Designing a minibinder against a leucine-rich repeat protein

The target is Leucine Rich repeats (2 copies), from Jannaschia aquimarina.

Target sequence: MATYRQMTNPIQRELEWARQLDQSEKLERERRISEERAPETGARTEALRRINEAQSSNAQRIDLSGLRIDRIPSEIADLKRVLTVDLSGTQVKDLAPIAGMKALRSLNLRDTPVADLTPLADLHDLELLSLDGTSVLDITDIKI

Starting binder: MKLLIQSRFGGLRVYFIFSAKSSSSSSSFSISLTVFIERLKDSKESDEENKKNIERVKKLFNNALKLYKEYLEKEKKKKQ

Here is the predicted structure of the unmutated complex.
Amino acid sequence: MATYRQMTNPIQRELEWARQLDQSEKLERERRISEERAPETGARTEALRRINEAQSSNAQRIDLSGLRIDRIPSEIADLKRVLTVDLSGTQVKDLAPIAGMKALRSLNLRDTPVADLTPLADLHDLELLSLDGTSVLDITDIKI
Amino acid sequence: MKLLIQSRFGGLRVYFIFSAKSSSSSSSFSISLTVFIERLKDSKESDEENKKNIERVKKLFNNALKLYKEYLEKEKKKKQ
Repeated sequence: MATYRQMTNPIQRELEWARQLDQSEKLERERRISEERAPETGARTEALRRINEAQSSNAQRIDLSGLRIDRIPSEIADLKRVLTVDLSGTQVKDLAPIAGMKALRSLNLRDTPVADLTPLADLHDLELLSLDGTSVLDITDIKI
Repeated sequence: MKLLIQSRFGGLRVYFIFSAKSSSSSSSFSISLTVFIERLKDSKESDEENKKNIERVKKLFNNALKLYKEYLEKEKKKKQ
């Protein structure tokens, strides 16, 4: 009896978190549609600006969602205090730049073309991973 | 709590939750796997697309079971 109640409570919290991610994705899609420009030149500059700001402010979260980048800037690995990375709605495929972010607890890959999760194999503190709208079919590289 | 993995295929969203049963206890705890599947009201898929989505869900479920089995083997080694 008590065991079932405790498991239900954590599930409701995670489900609410997942619903908040879905709502954030809808808002980001609307913003992307309105930001028509030379995507990769402007988007990479903005991604670097956000990374630099996160580093100087010791941020725990880096939000690159909706930026039309196809590569994660390698500078993201310099963010030693970041626990949450949001790449949703980007065109990123290669997760190698985040493979060394051992403190990472939350990673949002919603609506990215990611298919290979091998860079996440050593992220042992990971608590939350969103794969909505990706091509991922193999999660066996993630270790619990 | 340990890890929640979620993914969506058309009108189906799946959650694989690896959670600690005694998260407040420091002496010992075990990991359990909970699988939850949610049907999303706003999606429409053809019958053929639904079949593909079901097969994708089955594949991810088997992957989650493999992860859980590997965890159980590690726990058996710690007990010897």

Every structure and every effect on binding here is a computational prediction, and none has been measured.

1. I'd call N63M a big loser for predicted binding. In the parent, N63 sits on the binder's helix, packs against target loop residues D138, I139 and T140, and hydrogen-bonds to the backbone of I139. Methionine is longer and lacks the amide for that bond, which may be why the model no longer places the binder reliably. We keep the starting design.

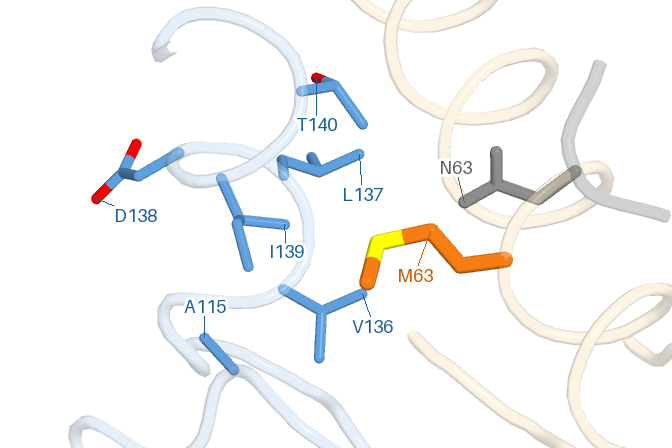
N63M near target D138, I139 and T140, with the old side chain gray, the new one orange and target residues blue. These views use one predicted model apiece and draw its polar contacts as dashes; the description keeps to bonds found in a majority of the models.

2. Under L4W, predicted affinity moves downward. L4, on the binder's first strand, makes backbone hydrogen bonds with target E127 and L129 and packs on target L128. With tryptophan, no convincing complex emerges. Perhaps the broad, rigid ring disturbs this strand pairing, so leucine stays.

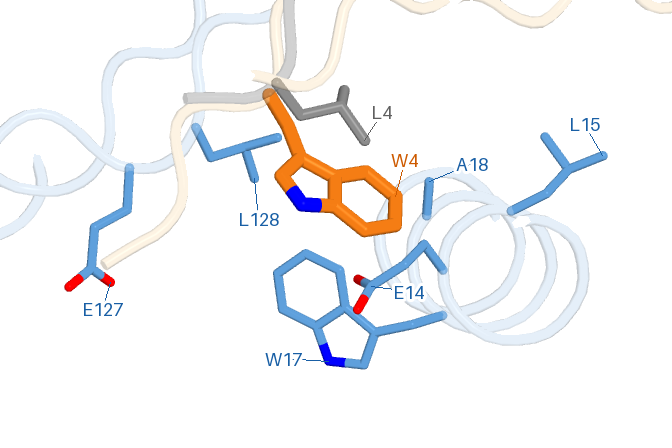
L4W beside target A18, E127 and L128.

3. When N63S is introduced into the parent, predicted binding is greatly improved. Serine keeps the hydrogen bond to the target's I139 backbone and adds one to target D138, though it gives up packing on I139 and T140. Farther along the helix, binder L67 now reaches target I142. My reading is that a small polar side chain lets the helix settle against this loop. This design becomes the parent.

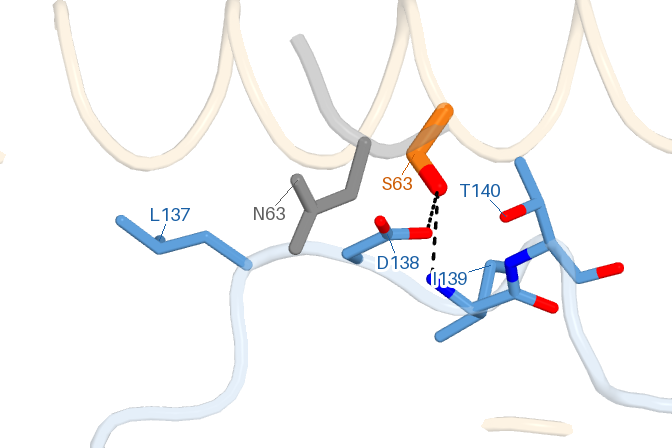
N63S with target L137, D138, I139 and T140.

4. Against the target, T34P makes for a much worse binder in the prediction. T34, on the binder's third strand, packs on target I11, but the mutant has no dependable bound position. Proline lacks a backbone NH and fits poorly in strands, so I suspect damage to the binder's own sheet. We discard it.

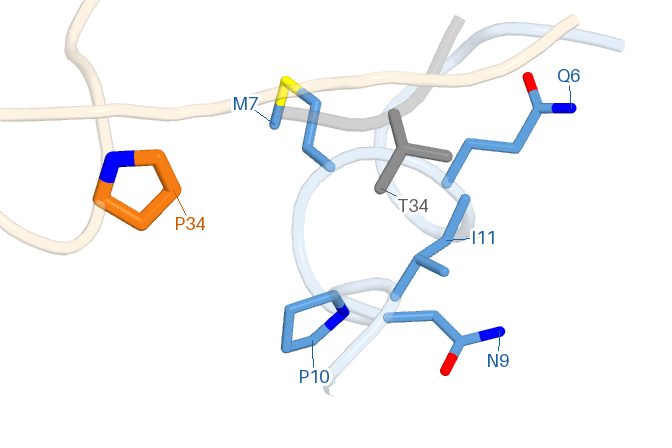
T34P laid onto the parent's pose, near target P10 and I11.

5. As a result of Y15W, predicted affinity is lost. Both aromatic side chains pack on target L15 from the binder's second strand, and binder F36 even picks up target I11. These contacts don't explain the drop, and we keep tyrosine.

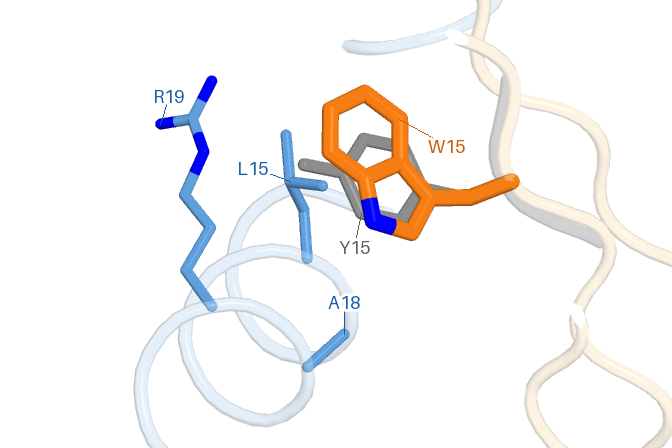
Y15W beside target L15, A18 and R19.

6. I'd call I5D a heavy loser for computed binding. From the first strand, binder I5 packs into a hydrophobic patch formed by target L129, L131 and I142. Aspartate would have to shed water and bury its charge there, a likely reason why the model cannot settle on a complex. The parent stands.

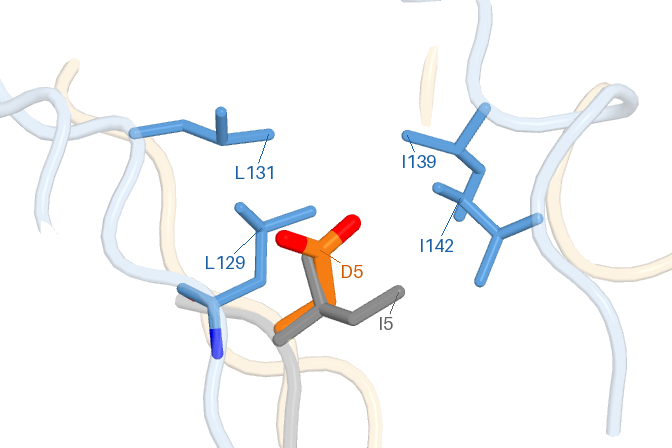
I5D laid onto the parent's pose, among target L129, L131, I139 and I142.

7. Under I5W, modelled affinity moves sharply downward. Again we give up isoleucine's fit against target L129, L131 and I142, and again the binder's placement becomes uncertain. Tryptophan is largely hydrophobic, so the site apparently cares about size and shape as well. Isoleucine stays.

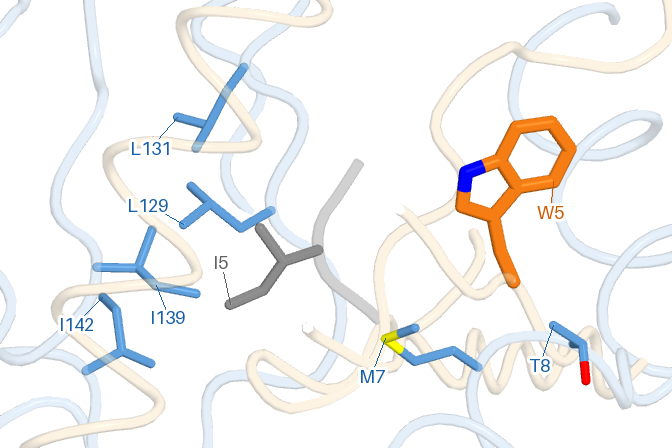
I5W laid onto the parent's pose, with target L129, L131, I139 and I142.

8. When L3F goes into the parent, predicted binding is weakened. L3, on the first strand, packs on target L126 and E127. Phenylalanine keeps those and also reaches target L128, L129, I142 and I144. Elsewhere, binder Q6 gains target D22, while binder T34 loses target I11. The ring may shift the binder unfavorably, but the contacts give no clear cause. Touching more of the target isn't enough, and we keep leucine.

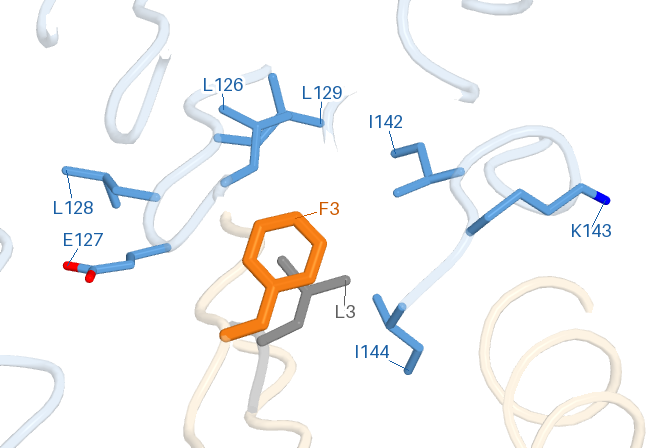
L3F amid target L126 through L129, I142 and I144.

9. Against the target, L65H makes for an essentially unchanged binder in the model. Neither side chain at this helix position holds a steady contact with the target, which probably explains the tolerance. Binder F36 gains target I11 and binder A64 gains target I139, without evident benefit. We stay with the parent.

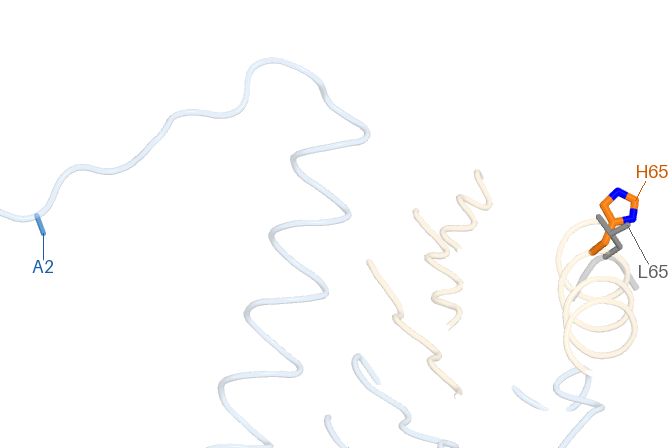
L65H shown with target A2.

10. As a result of S63R, a great deal of predicted affinity is lost. Serine hydrogen-bonds to target D138 and the I139 backbone, whereas the arginine design finds no trustworthy pose. You might expect arginine to pair with that aspartate, but taken together with methionine, it suggests there is no room here for a long side chain. Serine remains.

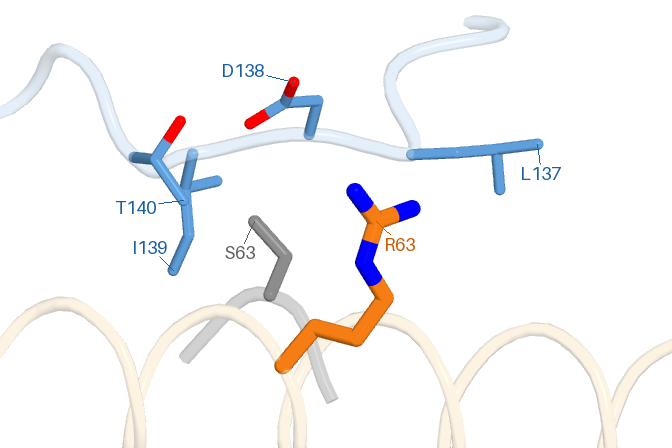
S63R laid onto the parent's pose, by target L137 through T140.

11. I'd call S19T neutral for predicted binding. S19, on the second strand, hydrogen-bonds to target E14, which threonine only grazes. Meanwhile binder F36 gains target I11 and E14, and binder T34 loses I11. Either the hydrogen bond matters little or these shifts offset it. We don't carry the mutation forward.

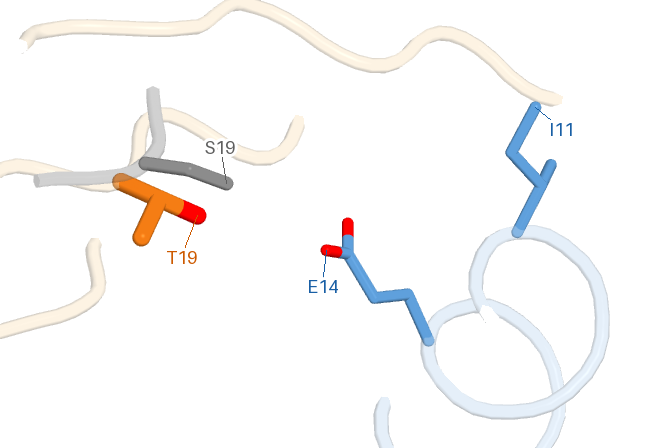
S19T next to target I11 and E14.

12. Under I5E, computed affinity falls steeply. Glutamate reaches farther than aspartate, but it still brings a charge to the patch of target L129, L131 and I142, and the model offers no reliable complex. Isoleucine, which we keep, seems to supply both the right shape and the right chemistry.

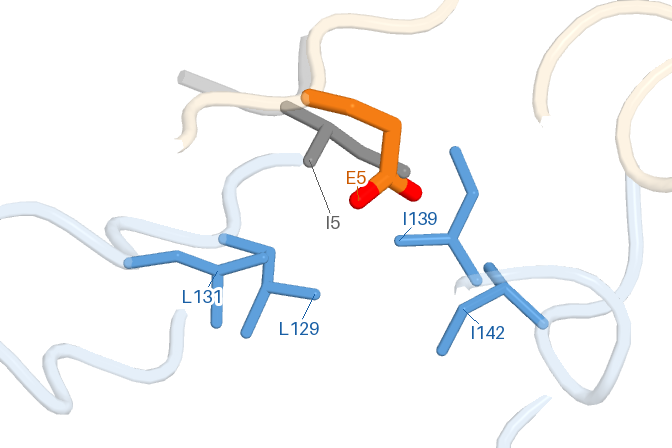
I5E laid onto the parent's pose, facing target L129, L131, I139 and I142.

13. When I17L is introduced, predicted binding is left essentially unchanged. On the second strand, isoleucine packs on target L15, while leucine just brushes target I11 and E14. Binder K2 also picks up E14. This part of the interface appears loose enough to accept either isomer, and the parent stays.

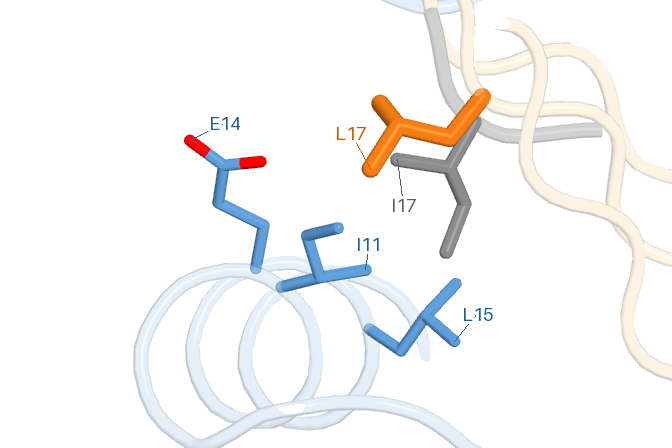
I17L near target I11, E14 and L15.

14. Against the target, L60I makes for a far worse binder by prediction. L60 packs from the helix onto target L137 and I139, and with isoleucine the model loses confidence in the complex. Isoleucine branches closer to the backbone and suits helices less well, so I infer that leucine's particular shape matters here. We keep it.

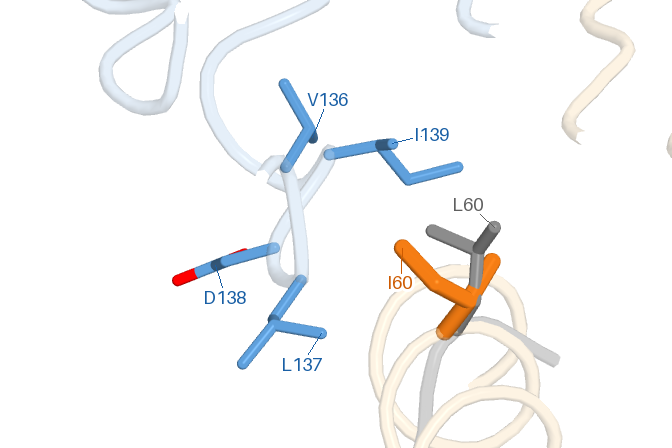
L60I against target V136 through I139.

15. As a result of L4R, predicted affinity is gained. Arginine preserves the backbone hydrogen bonds with target E127 and L129 and the packing on target L128. The contact with target A18 goes, as does binder T34's with target I11. Arginine's flexible stem may fit where tryptophan's ring does not, and its charge may suit the acidic neighborhood. No salt bridge appears, though, so the contacts leave the gain unexplained. This is our new parent.

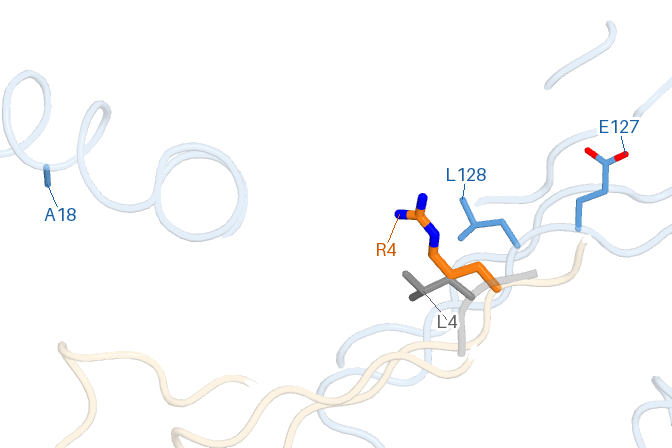
L4R beside target A18, E127 and L128.

16. I'd call K2E neutral for modelled binding. Near the start of the first strand, lysine and glutamate alike only skim target L126 and E127. Reversing the charge presumably costs little because this side chain is hardly engaged. We retain lysine.

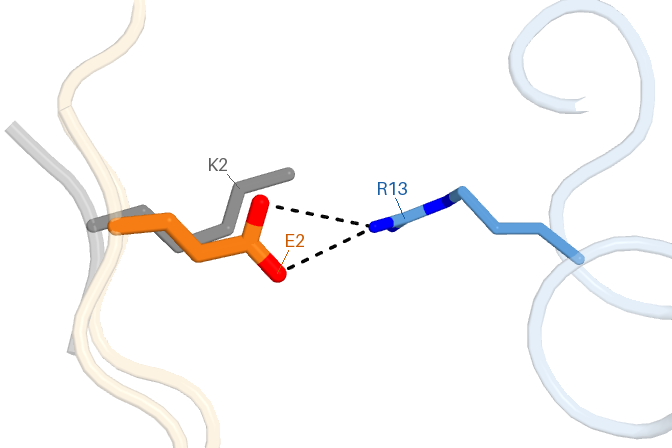
K2E with target R13, the parent laid onto the new pose.

17. Under L60M, predicted affinity moves downward. Methionine still packs on target L137 but loses the parent's contact with target I139. It does less harm than isoleucine, perhaps because it is flexible, yet leucine seems best shaped to span both residues, and it stays.

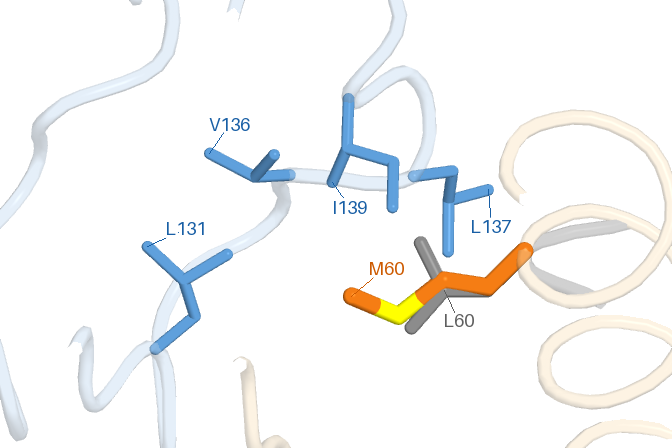
L60M with target L131, L137 and I139, the parent laid onto the new pose.

18. When E70M is introduced, computed binding stays about the same. E70, on the helix, forms a salt bridge with target K143, whereas methionine makes only a glancing contact with target T140. That bridge seems to contribute little, as is common for charge pairs exposed to water. The parent is unchanged.

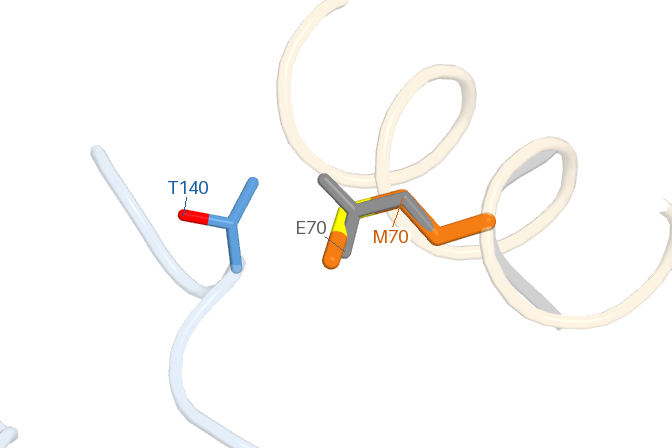
E70M near target T140, the parent laid onto the new pose.

19. Against the target, Q6I makes for a worse binder in the prediction. The first strand keeps its backbone hydrogen bonds to target L129 and L131, but isoleucine loses glutamine's packing on target S130 and its hydrogen bond to target D132. Binder L3 also loses target I144, and binder I5 loses target I139 and I142. Binder Y15, T34 and E38 gain target L15, I11 and R19, respectively, which apparently doesn't compensate. We keep glutamine.

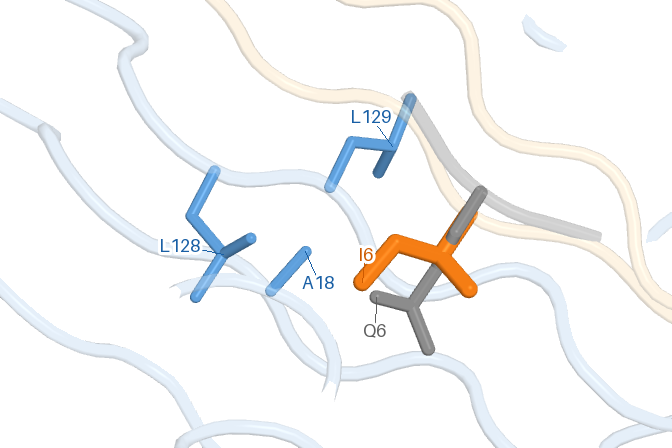
Q6I with target A18, L128 and L129, the parent laid onto the new pose.

The best design overall is L4R/N63S. It is predicted to bind far better than the starting design, with a confidently modelled interface.

Final binder: MKLRIQSRFGGLRVYFIFSAKSSSSSSSFSISLTVFIERLKDSKESDEENKKNIERVKKLFNSALKLYKEYLEKEKKKKQ

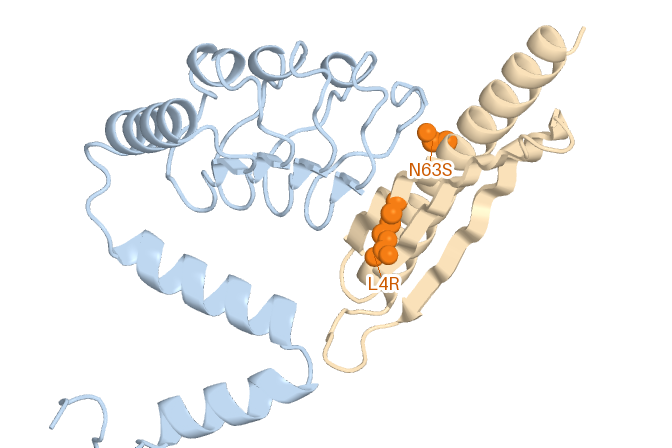
The final complex, with the target pale blue, the binder pale orange and the L4R/N63S side chains as orange spheres.

So what does this target want? The predictions favor a binder strand whose backbone, at positions 4 and 6, pairs with target E127, L129 and L131. Along that strand they favor leucine over phenylalanine at 3, arginine over leucine or tryptophan at 4, and a polar glutamine at 6 to reach target D132. Position 5 does best with isoleucine against the hydrophobic patch around target L129, L131 and I142.

They also favor a helix lying along the target's C-terminal loop, with leucine at 60 spanning target L137 and I139, and a small serine at 63 hydrogen-bonding to target D138 and the I139 backbone. Binder L67 and Y71 extend the packing to target I142 and I144, though neither is tested by mutation. Binder positions 2, 17, 19, 65 and 70 tolerate the changes tried.

On these predictions, I would avoid acidic side chains at 5, tryptophan at 4, 5 or 15, isoleucine at 6 or 60, methionine at 60, long side chains at 63, and proline in the strand at 34.